Biochemist: The target is the DUF1876 domain-containing protein from Nocardioides, and the binder is a 93-residue minibinder.
Target sequence: MKDKTWNVTIAIHEDGDDTHVDAVLELDNKLEVRGRGMSRRNPRDDSEPLIGDELAAARALSDLAHQLLSRAAWDIEAKTHVPAKSLAL
Starting binder sequence: NEEEDEEILKFFEEMEDRIMAGDEVSDKEFISFLERARKKVEKYDLSLETLYRLASSAARMARLKGAEKSEEYKKERDKLRRLLIKLIREKEQ

This is the structural model for those sequences.
């Protein structure tokens, strides 16, 4: 039995009203996989709380999941020579 | 080569940043971008790392643009995706 641990680094960059997040996964013996997300605070919309970090991070993690699915679909297509229909979330 | 890698990565990043920011990008403009991107990928000698990054960027942009129904868009999107995957597989040999 072999256990594997992957590490995801969530890097948050706030620039004024914009928040940009990279979710970076380093795969074993492979190139890293990166998800990207952003959010923009609307200073004129008092009904929207300042939760930009959480929103951008969630979007980056969602994008990372989609990137992993895309990678897996490519690998399946290469092995089977059949288009992988959908592994999308 | 390194110069071509940097140039095409910047080319993709500029469009990706616009789409992620929610900037208006018309279907015609995005189709033109995809065609230009494919021609650069065909001509440049790109590292495996760069090819993976371009494929990731293209998939992200396609997903964020949403369900596009134009046959011209689908054709160009699929051409670029298939080319990138083909080149990745060739370099992994």
């Amino acid at each position: 039995m072999k256990d594997k641990t992957w590490n995801v680094t969530i890097a948050i960059h706030e620039d004024g009203d914009d928040t940009h997040v990279d979710a970076v996964l380093e795969l074993d013996n492979k190139l890293e996989v990166r998800g990207r997300g952003m959010s923009r605070r609307n200073p004129r919309d008092d009904s929207e709380p300042l939760i930009g970090d959480e929103l951008a991070a969630a979007r980056a993690l969602s994008d990372l999941a989609h990137q992993l699915l895309s990678r897996a679909a490519w690998d399946i297509e290469a092995k089977t020579h059949v288009p992988a229909k959908s592994l999308a979330l | 080569n390194e110069e071509e890698d940097e140039e095409i990565l910047k080319f993709f990043e500029e469009m990706e940043d616009r789409i992620m920011a929610g900037d208006e990008v018309s279907d015609k403009e995005f189709i033109s971008f995809l065609e230009r991107a494919r021609k650069k990928v065909e001509k440049y000698d790109l590292s495996l790392e760069t090819l993976y990054r371009l494929a990731s960027s293209a998939a992200r942009m396609a997903r964020l643009k949403g369900a596009e129904k134009s046959e011209e868009y689908k054709k160009e999107r699929d051409k670029l995706r298939r080319l990138l995957i083909k080149l990745i597989r060739e370099k992994e040999q």
Every structure here, and every gain, loss or null effect, is a computed estimate, not a measurement. The first variant carries E49L and A55G on helix 3 and R81I on helix 4. Do these mutations give the binder better affinity for the target than the starting design has?

Structural biologist: No, much poorer predicted affinity, and the model no longer places the binder reliably. In the starting design, E49 lies against target L31, A55 against target W74, and R81 forms a salt bridge with target E77. Isoleucine has no charge to keep that bridge, which may contribute, but the three mutations can't be separated. The starting design remains the running best.

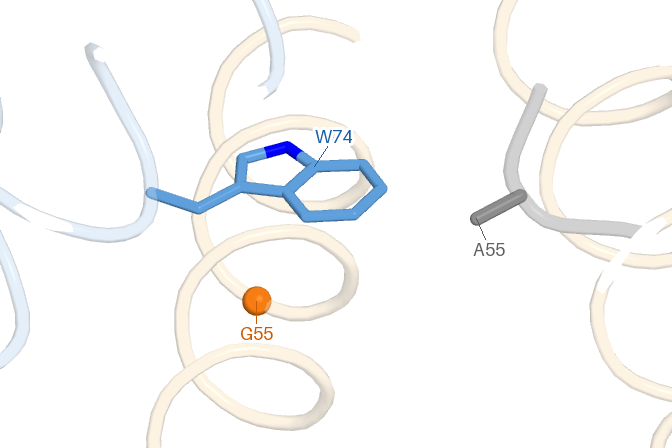
Close-up of A55G near target W74, the variant laid onto the earlier design's pose, with the old side chain gray, the new one orange and the target blue. In every panel, a dashed line is a polar contact in that particular model; the text counts only contacts that most of the models share.

Biochemist: Next, from the same starting design, S56G and A59D on helix 3 with I85L on helix 4. Is the effect on affinity positive, negative or null?

Structural biologist: Positive, by prediction, so this variant becomes the running best. G56 keeps the backbone H-bond to target Q67 but loses the serine side chain's own. A59 only grazed target Q67 and S70; D59 H-bonds to S70 and W74. L85 still packs on W74 and now reaches target E77 and A78. Aspartate's polar group probably helps, though the pose also shifts and the credit is shared.

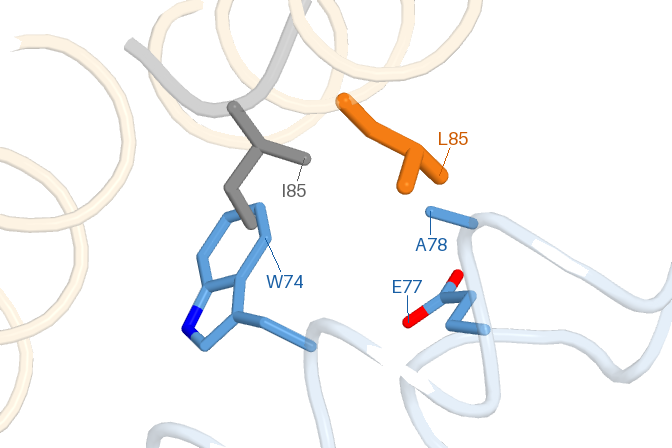
Close-up of I85L with target W74, E77 and A78.

Biochemist: On that new running best, A55Y on helix 3, with L85M and E92V on helix 4. Could they boost the avidity of the binder for the target?

Structural biologist: No, they likely reduce binding, and by a lot. Y55 loses alanine's contact with target W74, perhaps because tyrosine is too bulky there. M85 still touches W74 but gives up E77 and A78. V92 removes a negative charge near target D75 and gains contact with W74. Elsewhere, Y52 loses its H-bond to D75, and D59 its H-bond to S70. The running best stands.

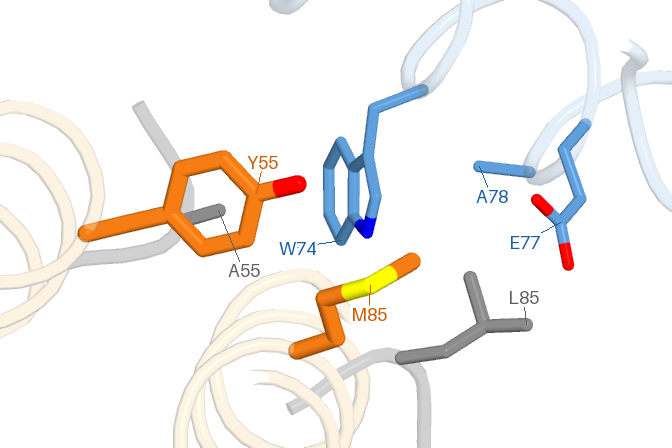
Close-up of L85M and A55Y with target W74, E77 and A78.

Biochemist: D17P on helix 1, with E49W and R63E on helix 3. Does this variant have better affinity than the running best?

Structural biologist: No, far poorer predicted affinity, with no dependable pose. D17 had a salt bridge with target R36. R63 had one with target D63 and also packed on target H66. E49 had no lasting contact in the running best. R63E sets a negative charge where the partner is also negative, so repulsion is a likely contributor. The running best is unchanged.

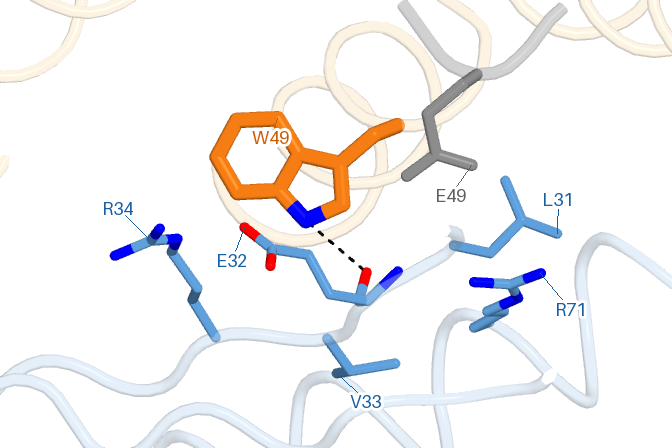
Close-up of E49W with target L31, E32, V33, R34 and R71.

Biochemist: Four mutations now: M20D on helix 1, Y52W and D59W on helix 3, and I88M on helix 4. Positive, negative or null for affinity?

Structural biologist: Negative, strongly so in the predictions. D20 trades packing on target R36 and G37 for a salt bridge with R36. W52 keeps target R71, gains L27, L31 and an H-bond to the backbone of E32, but loses W74 and the H-bond to D75. W59 packs on S70, R71 and W74 without aspartate's H-bonds. M88 still packs on W74. The lost polar contacts may outweigh the new packing. The running best stays.

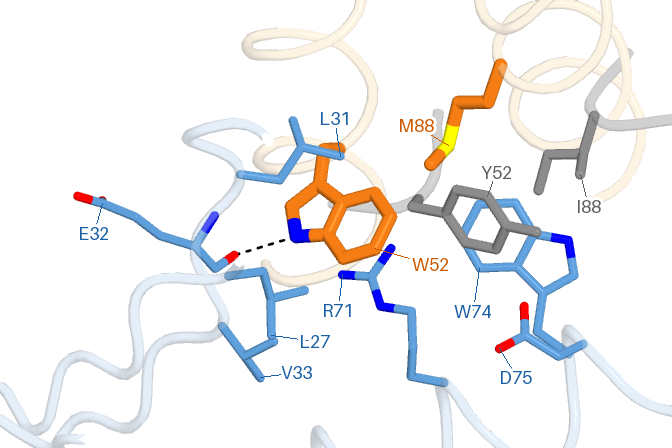
Close-up of Y52W and I88M with target L27, L31, E32, V33, R71, W74 and D75.

Biochemist: R60P on helix 3, with R81K and R89H on helix 4. Could this variant bind the target more strongly?

Structural biologist: No, binding is likely much reduced, and the modelled pose is lost. R60 had a salt bridge with target D63, an H-bond to the backbone of R34, and packing on R36, D63 and Q67. R81 lay on W74 and paired with E77; R89 H-bonded to the backbone of E77 and packed on A78. Proline has no charge for D63 and tends to break helices, a plausible cause. The running best holds.

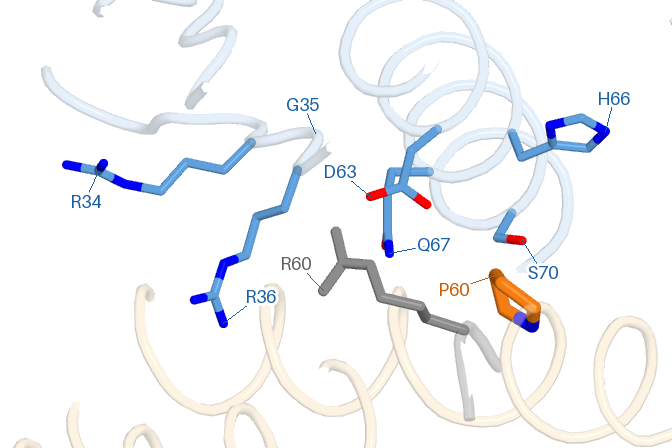
Close-up of R60P with target R34, G35, R36, D63, H66, Q67 and S70.

Biochemist: M20S on helix 1, with R89E and E92P on helix 4. Better affinity than the running best?

Structural biologist: No, poorer predicted affinity, though the drop is less severe than the previous one. S20 loses methionine's packing on target R36 and G37, probably because it is small and polar. E89 gives up the H-bond to the backbone of E77, but keeps A78 and gains packing and an H-bond with H81. P92 makes no lasting contact, where E92 sat near the like charge of D75. The running best is kept.

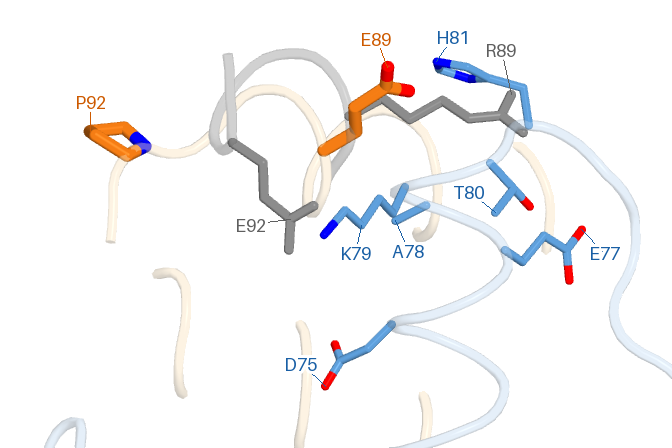
Close-up of R89E and E92P with target D75, E77, A78, K79, T80 and H81.

Biochemist: D5E and M20Y on helix 1, with Y52R on helix 3. What is the effect on affinity: positive, negative or null?

Structural biologist: Negative, and large, by prediction. Residue 5 touches nothing on the target before or after. Y20 H-bonds to the backbone of target R36 and packs on R36 and M38, but leaves G37. R52 loses W74 and D75, including the H-bond to D75, and sits by R71. Two positive charges side by side probably repel. The running best does not change.

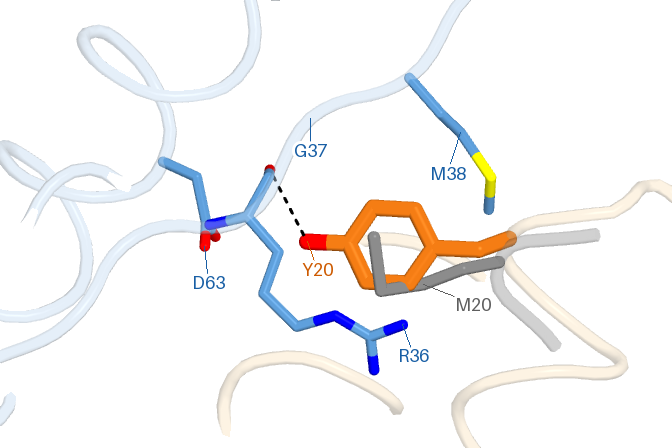
Close-up of M20Y with target R36, G37, M38 and D63.

Biochemist: D17N on helix 1, R63Q on helix 3 and L84K on helix 4. Could they boost avidity?

Structural biologist: No, they likely reduce binding sharply, and no trustworthy pose remains. D17 paired with target R36, R63 paired with D63 and packed on H66, and L84 packed on W74. The first two mutations remove charges that had opposite partners, which probably costs binding; the third puts a charge where a greasy side chain met an aromatic one. The running best stays in place.

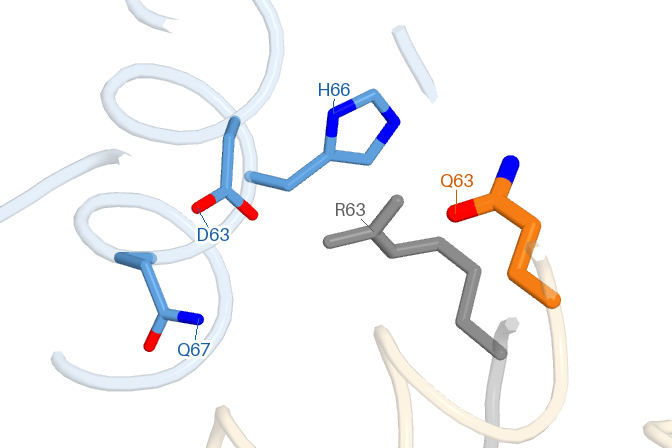
Close-up of R63Q with target D63, H66 and Q67.

Biochemist: D17E on helix 1 and R63Q on helix 3 again, now with L85Y on helix 4. Does that give better affinity than the running best?

Structural biologist: No, far poorer predicted affinity. E17 keeps the negative charge yet loses target R36, so charge alone seems insufficient there. Q63 only brushes H66 and has no bridge to D63. Y85 keeps W74 but drops E77 and A78. The pose moves as well: Y52 gains L31 but loses its H-bond to D75, and A55 leaves W74. The running best stands.

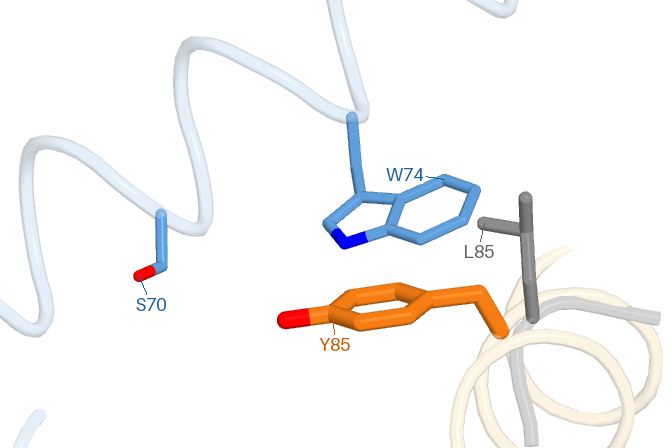
Close-up of L85Y with target S70 and W74, the old binder laid onto the new pose.

Biochemist: E16D on helix 1, E35K on helix 2, E49Q on helix 3 and E92M on helix 4. Is the effect positive, negative or null?

Structural biologist: Positive, by prediction, and this variant becomes the running best. D16 keeps the salt bridge with target R36, and K35 touches nothing. Q49 packs on L31 and E32 and H-bonds to the backbone of E32, probably helped by losing a negative charge beside that glutamate. M92 packs on K79. L48 and Y52 now reach L31, and R53 reaches R34, while R60 loses its H-bond to the backbone of R34. No single mutation can claim the gain.

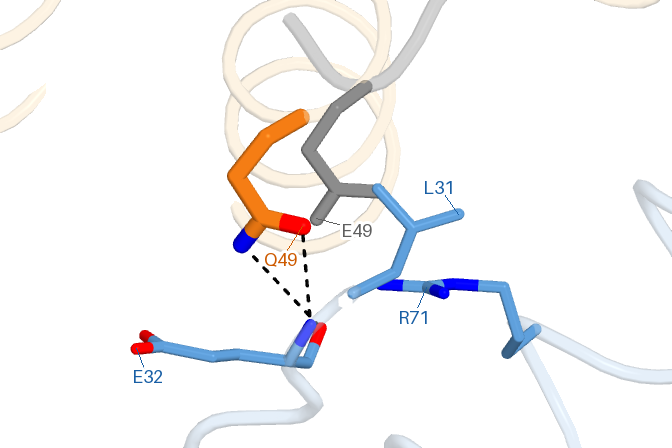
Close-up of E49Q with target L31, E32 and R71.

Biochemist: From this new running best, E13Y on helix 1, with L48D and R53E on helix 3. Could the variant bind more strongly?

Structural biologist: No, binding is likely far weaker, with the pose no longer predicted reliably. E13 had a salt bridge with target R36, which tyrosine cannot form. L48 packed on L31, a poor neighbor for aspartate's charge. R53 packed on R34 despite their like charges, so R53E might look helpful on charge alone, but it doesn't rescue this combination. The running best remains.

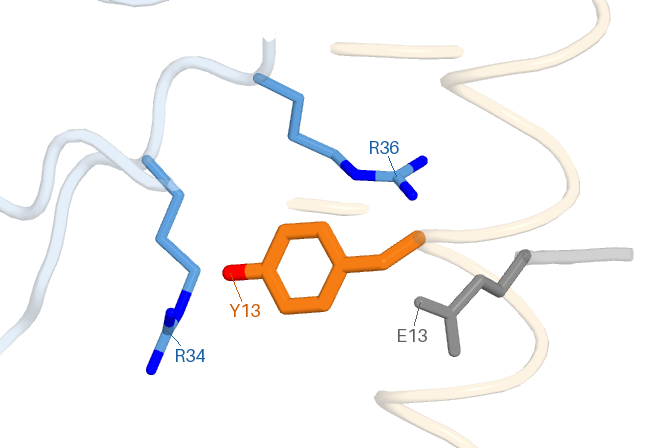
Close-up of E13Y with target R34 and R36, the variant laid onto the earlier design's pose.

Biochemist: Three on helix 4: R81F, R89Y and M92W. Better affinity than the running best?

Structural biologist: No, poorer predicted affinity. F81 hardly meets target W74, which R81 packed on. Y89 still packs on A78 and H81 but loses arginine's H-bonds to H81 and to the backbone of E77 and A78, a likely cost. W92 loses K79. A new salt bridge between binder D23 and target R40 doesn't make up for this. The running best is retained.

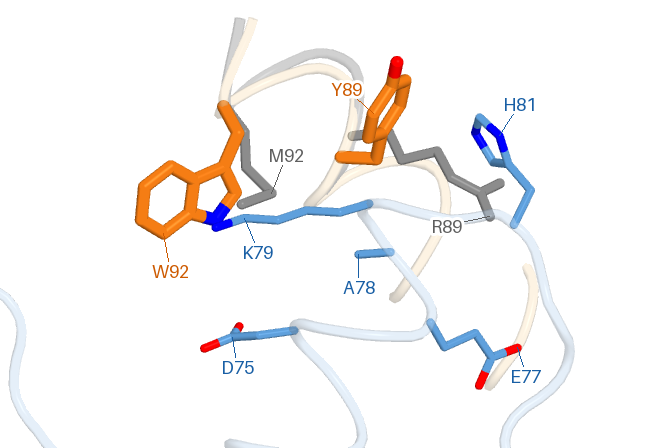
Close-up of R89Y and M92W with target D75, E77, A78, K79 and H81.

Biochemist: A55L and R60N on helix 3, with R81K on helix 4. Positive, negative or null?

Structural biologist: Negative, by a wide predicted margin, and the binder has no settled pose. A55 and R81 both packed on target W74. R60 packed on R36 and D63 and held a salt bridge with D63. Asparagine is uncharged, so losing that bridge is a reasonable suspect, though not an isolated one. The running best is unchanged.

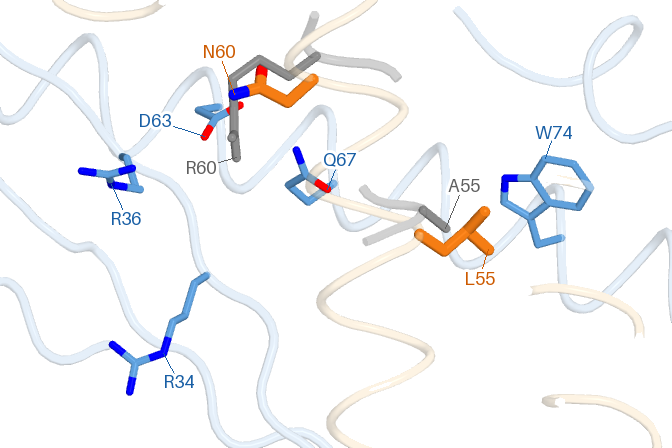
Close-up of R60N and A55L with target R34, R36, D63, Q67 and W74.

Biochemist: Q49E on helix 3, with D78Y, K79L and L85I on helix 4. Could these boost avidity?

Structural biologist: No, they likely reduce binding greatly. E49 loses glutamine's packing and its H-bond to the backbone of target E32, leaving two negative charges close together, which probably hurts. I85 keeps W74 but loses E77 and A78. Residues 78 and 79 touch nothing before or after. L48 also loses L31. The running best stays.

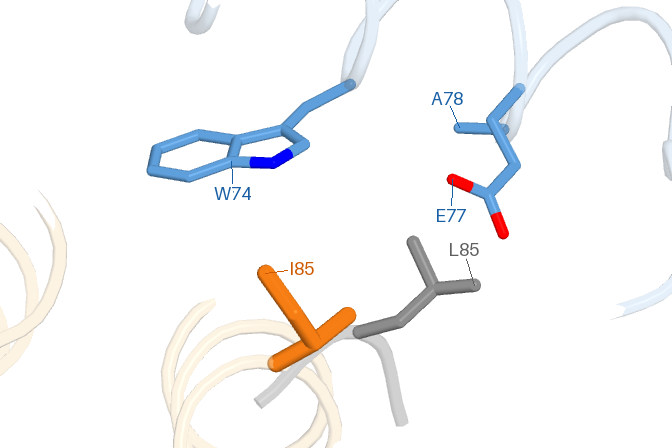
Close-up of L85I with target W74, E77 and A78.

Biochemist: E13N on helix 1, A55L on helix 3 and R81A on helix 4. Does this variant have better affinity than the running best?

Structural biologist: No, far poorer predicted affinity. N13 replaces the salt bridge to target R36 with an H-bond. L55 and A81 both leave W74 for L89, which L55 barely reaches. L84 loses W74 too, and D59 its H-bond there. Weakened contact around W74 is the likeliest reason. The running best is not displaced.

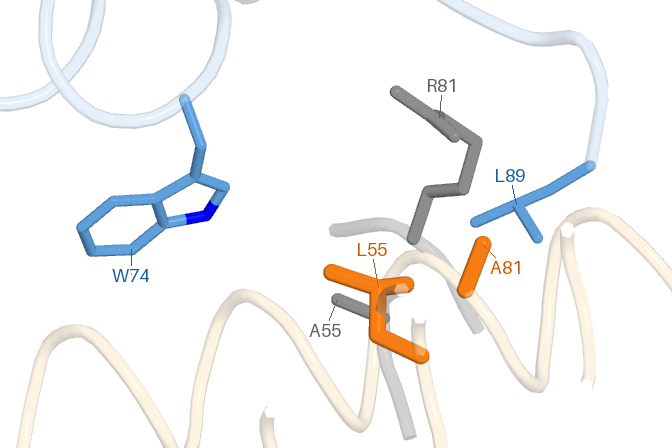
Close-up of R81A and A55L with target W74 and L89.

Biochemist: Which design finishes as the overall best?

Structural biologist: The variant with E16D, E35K, E49Q and E92M added to S56G, A59D and I85L. Its predicted affinity is far better than the starting design's.
Final binder sequence: NEEEDEEILKFFEEMDDRIMAGDEVSDKEFISFLKRARKKVEKYDLSLQTLYRLAGSADRMARLKGAEKSEEYKKERDKLRRLLLKLIREKMQ

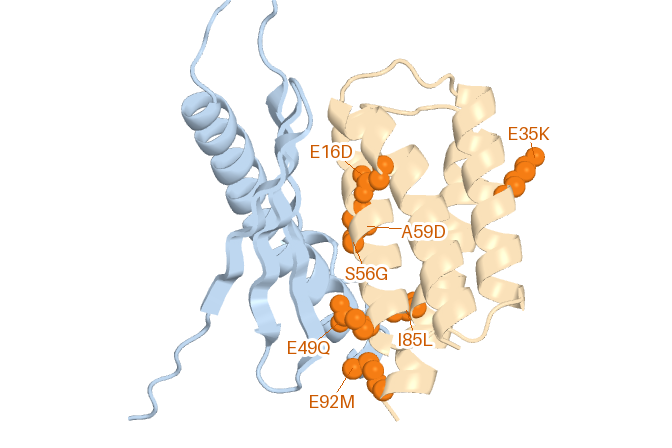
The whole final complex, target pale blue and binder pale orange, with side chains that differ from the start as orange spheres.

Biochemist: So what does this target want from a binder?

Structural biologist: Mutations always came in groups, so these are leanings, not proofs. On helix 1, the predictions favor acids at 13, 16 and 17 facing target R36, with aspartate at 17, where proline, asparagine and glutamate all came in poorer variants. They favor methionine at 20, packing on R36, G37 and M38.

On helix 3, they favor leucine at 48 by L31, neutral glutamine at 49 beside E32, and tyrosine at 52, which packs and H-bonds to D75. Position 55 seems to want alanine, since glycine, tyrosine and leucine all came in poorer variants. Aspartate suits 59, and arginines suit 60 and 63, facing D63.

On helix 4, W74 is the center: R81, L84, L85 and I88 all pack on it. Leucine at 85 also reaches E77 and A78, contacts lost with isoleucine, methionine or tyrosine. Arginine at 89 H-bonds around E77, A78 and H81, and methionine at 92 covers K79.

What to avoid, on these predictions, is an acid at 49 or 63, a positive charge at 52, proline at 17 or 60, and bulk at 55.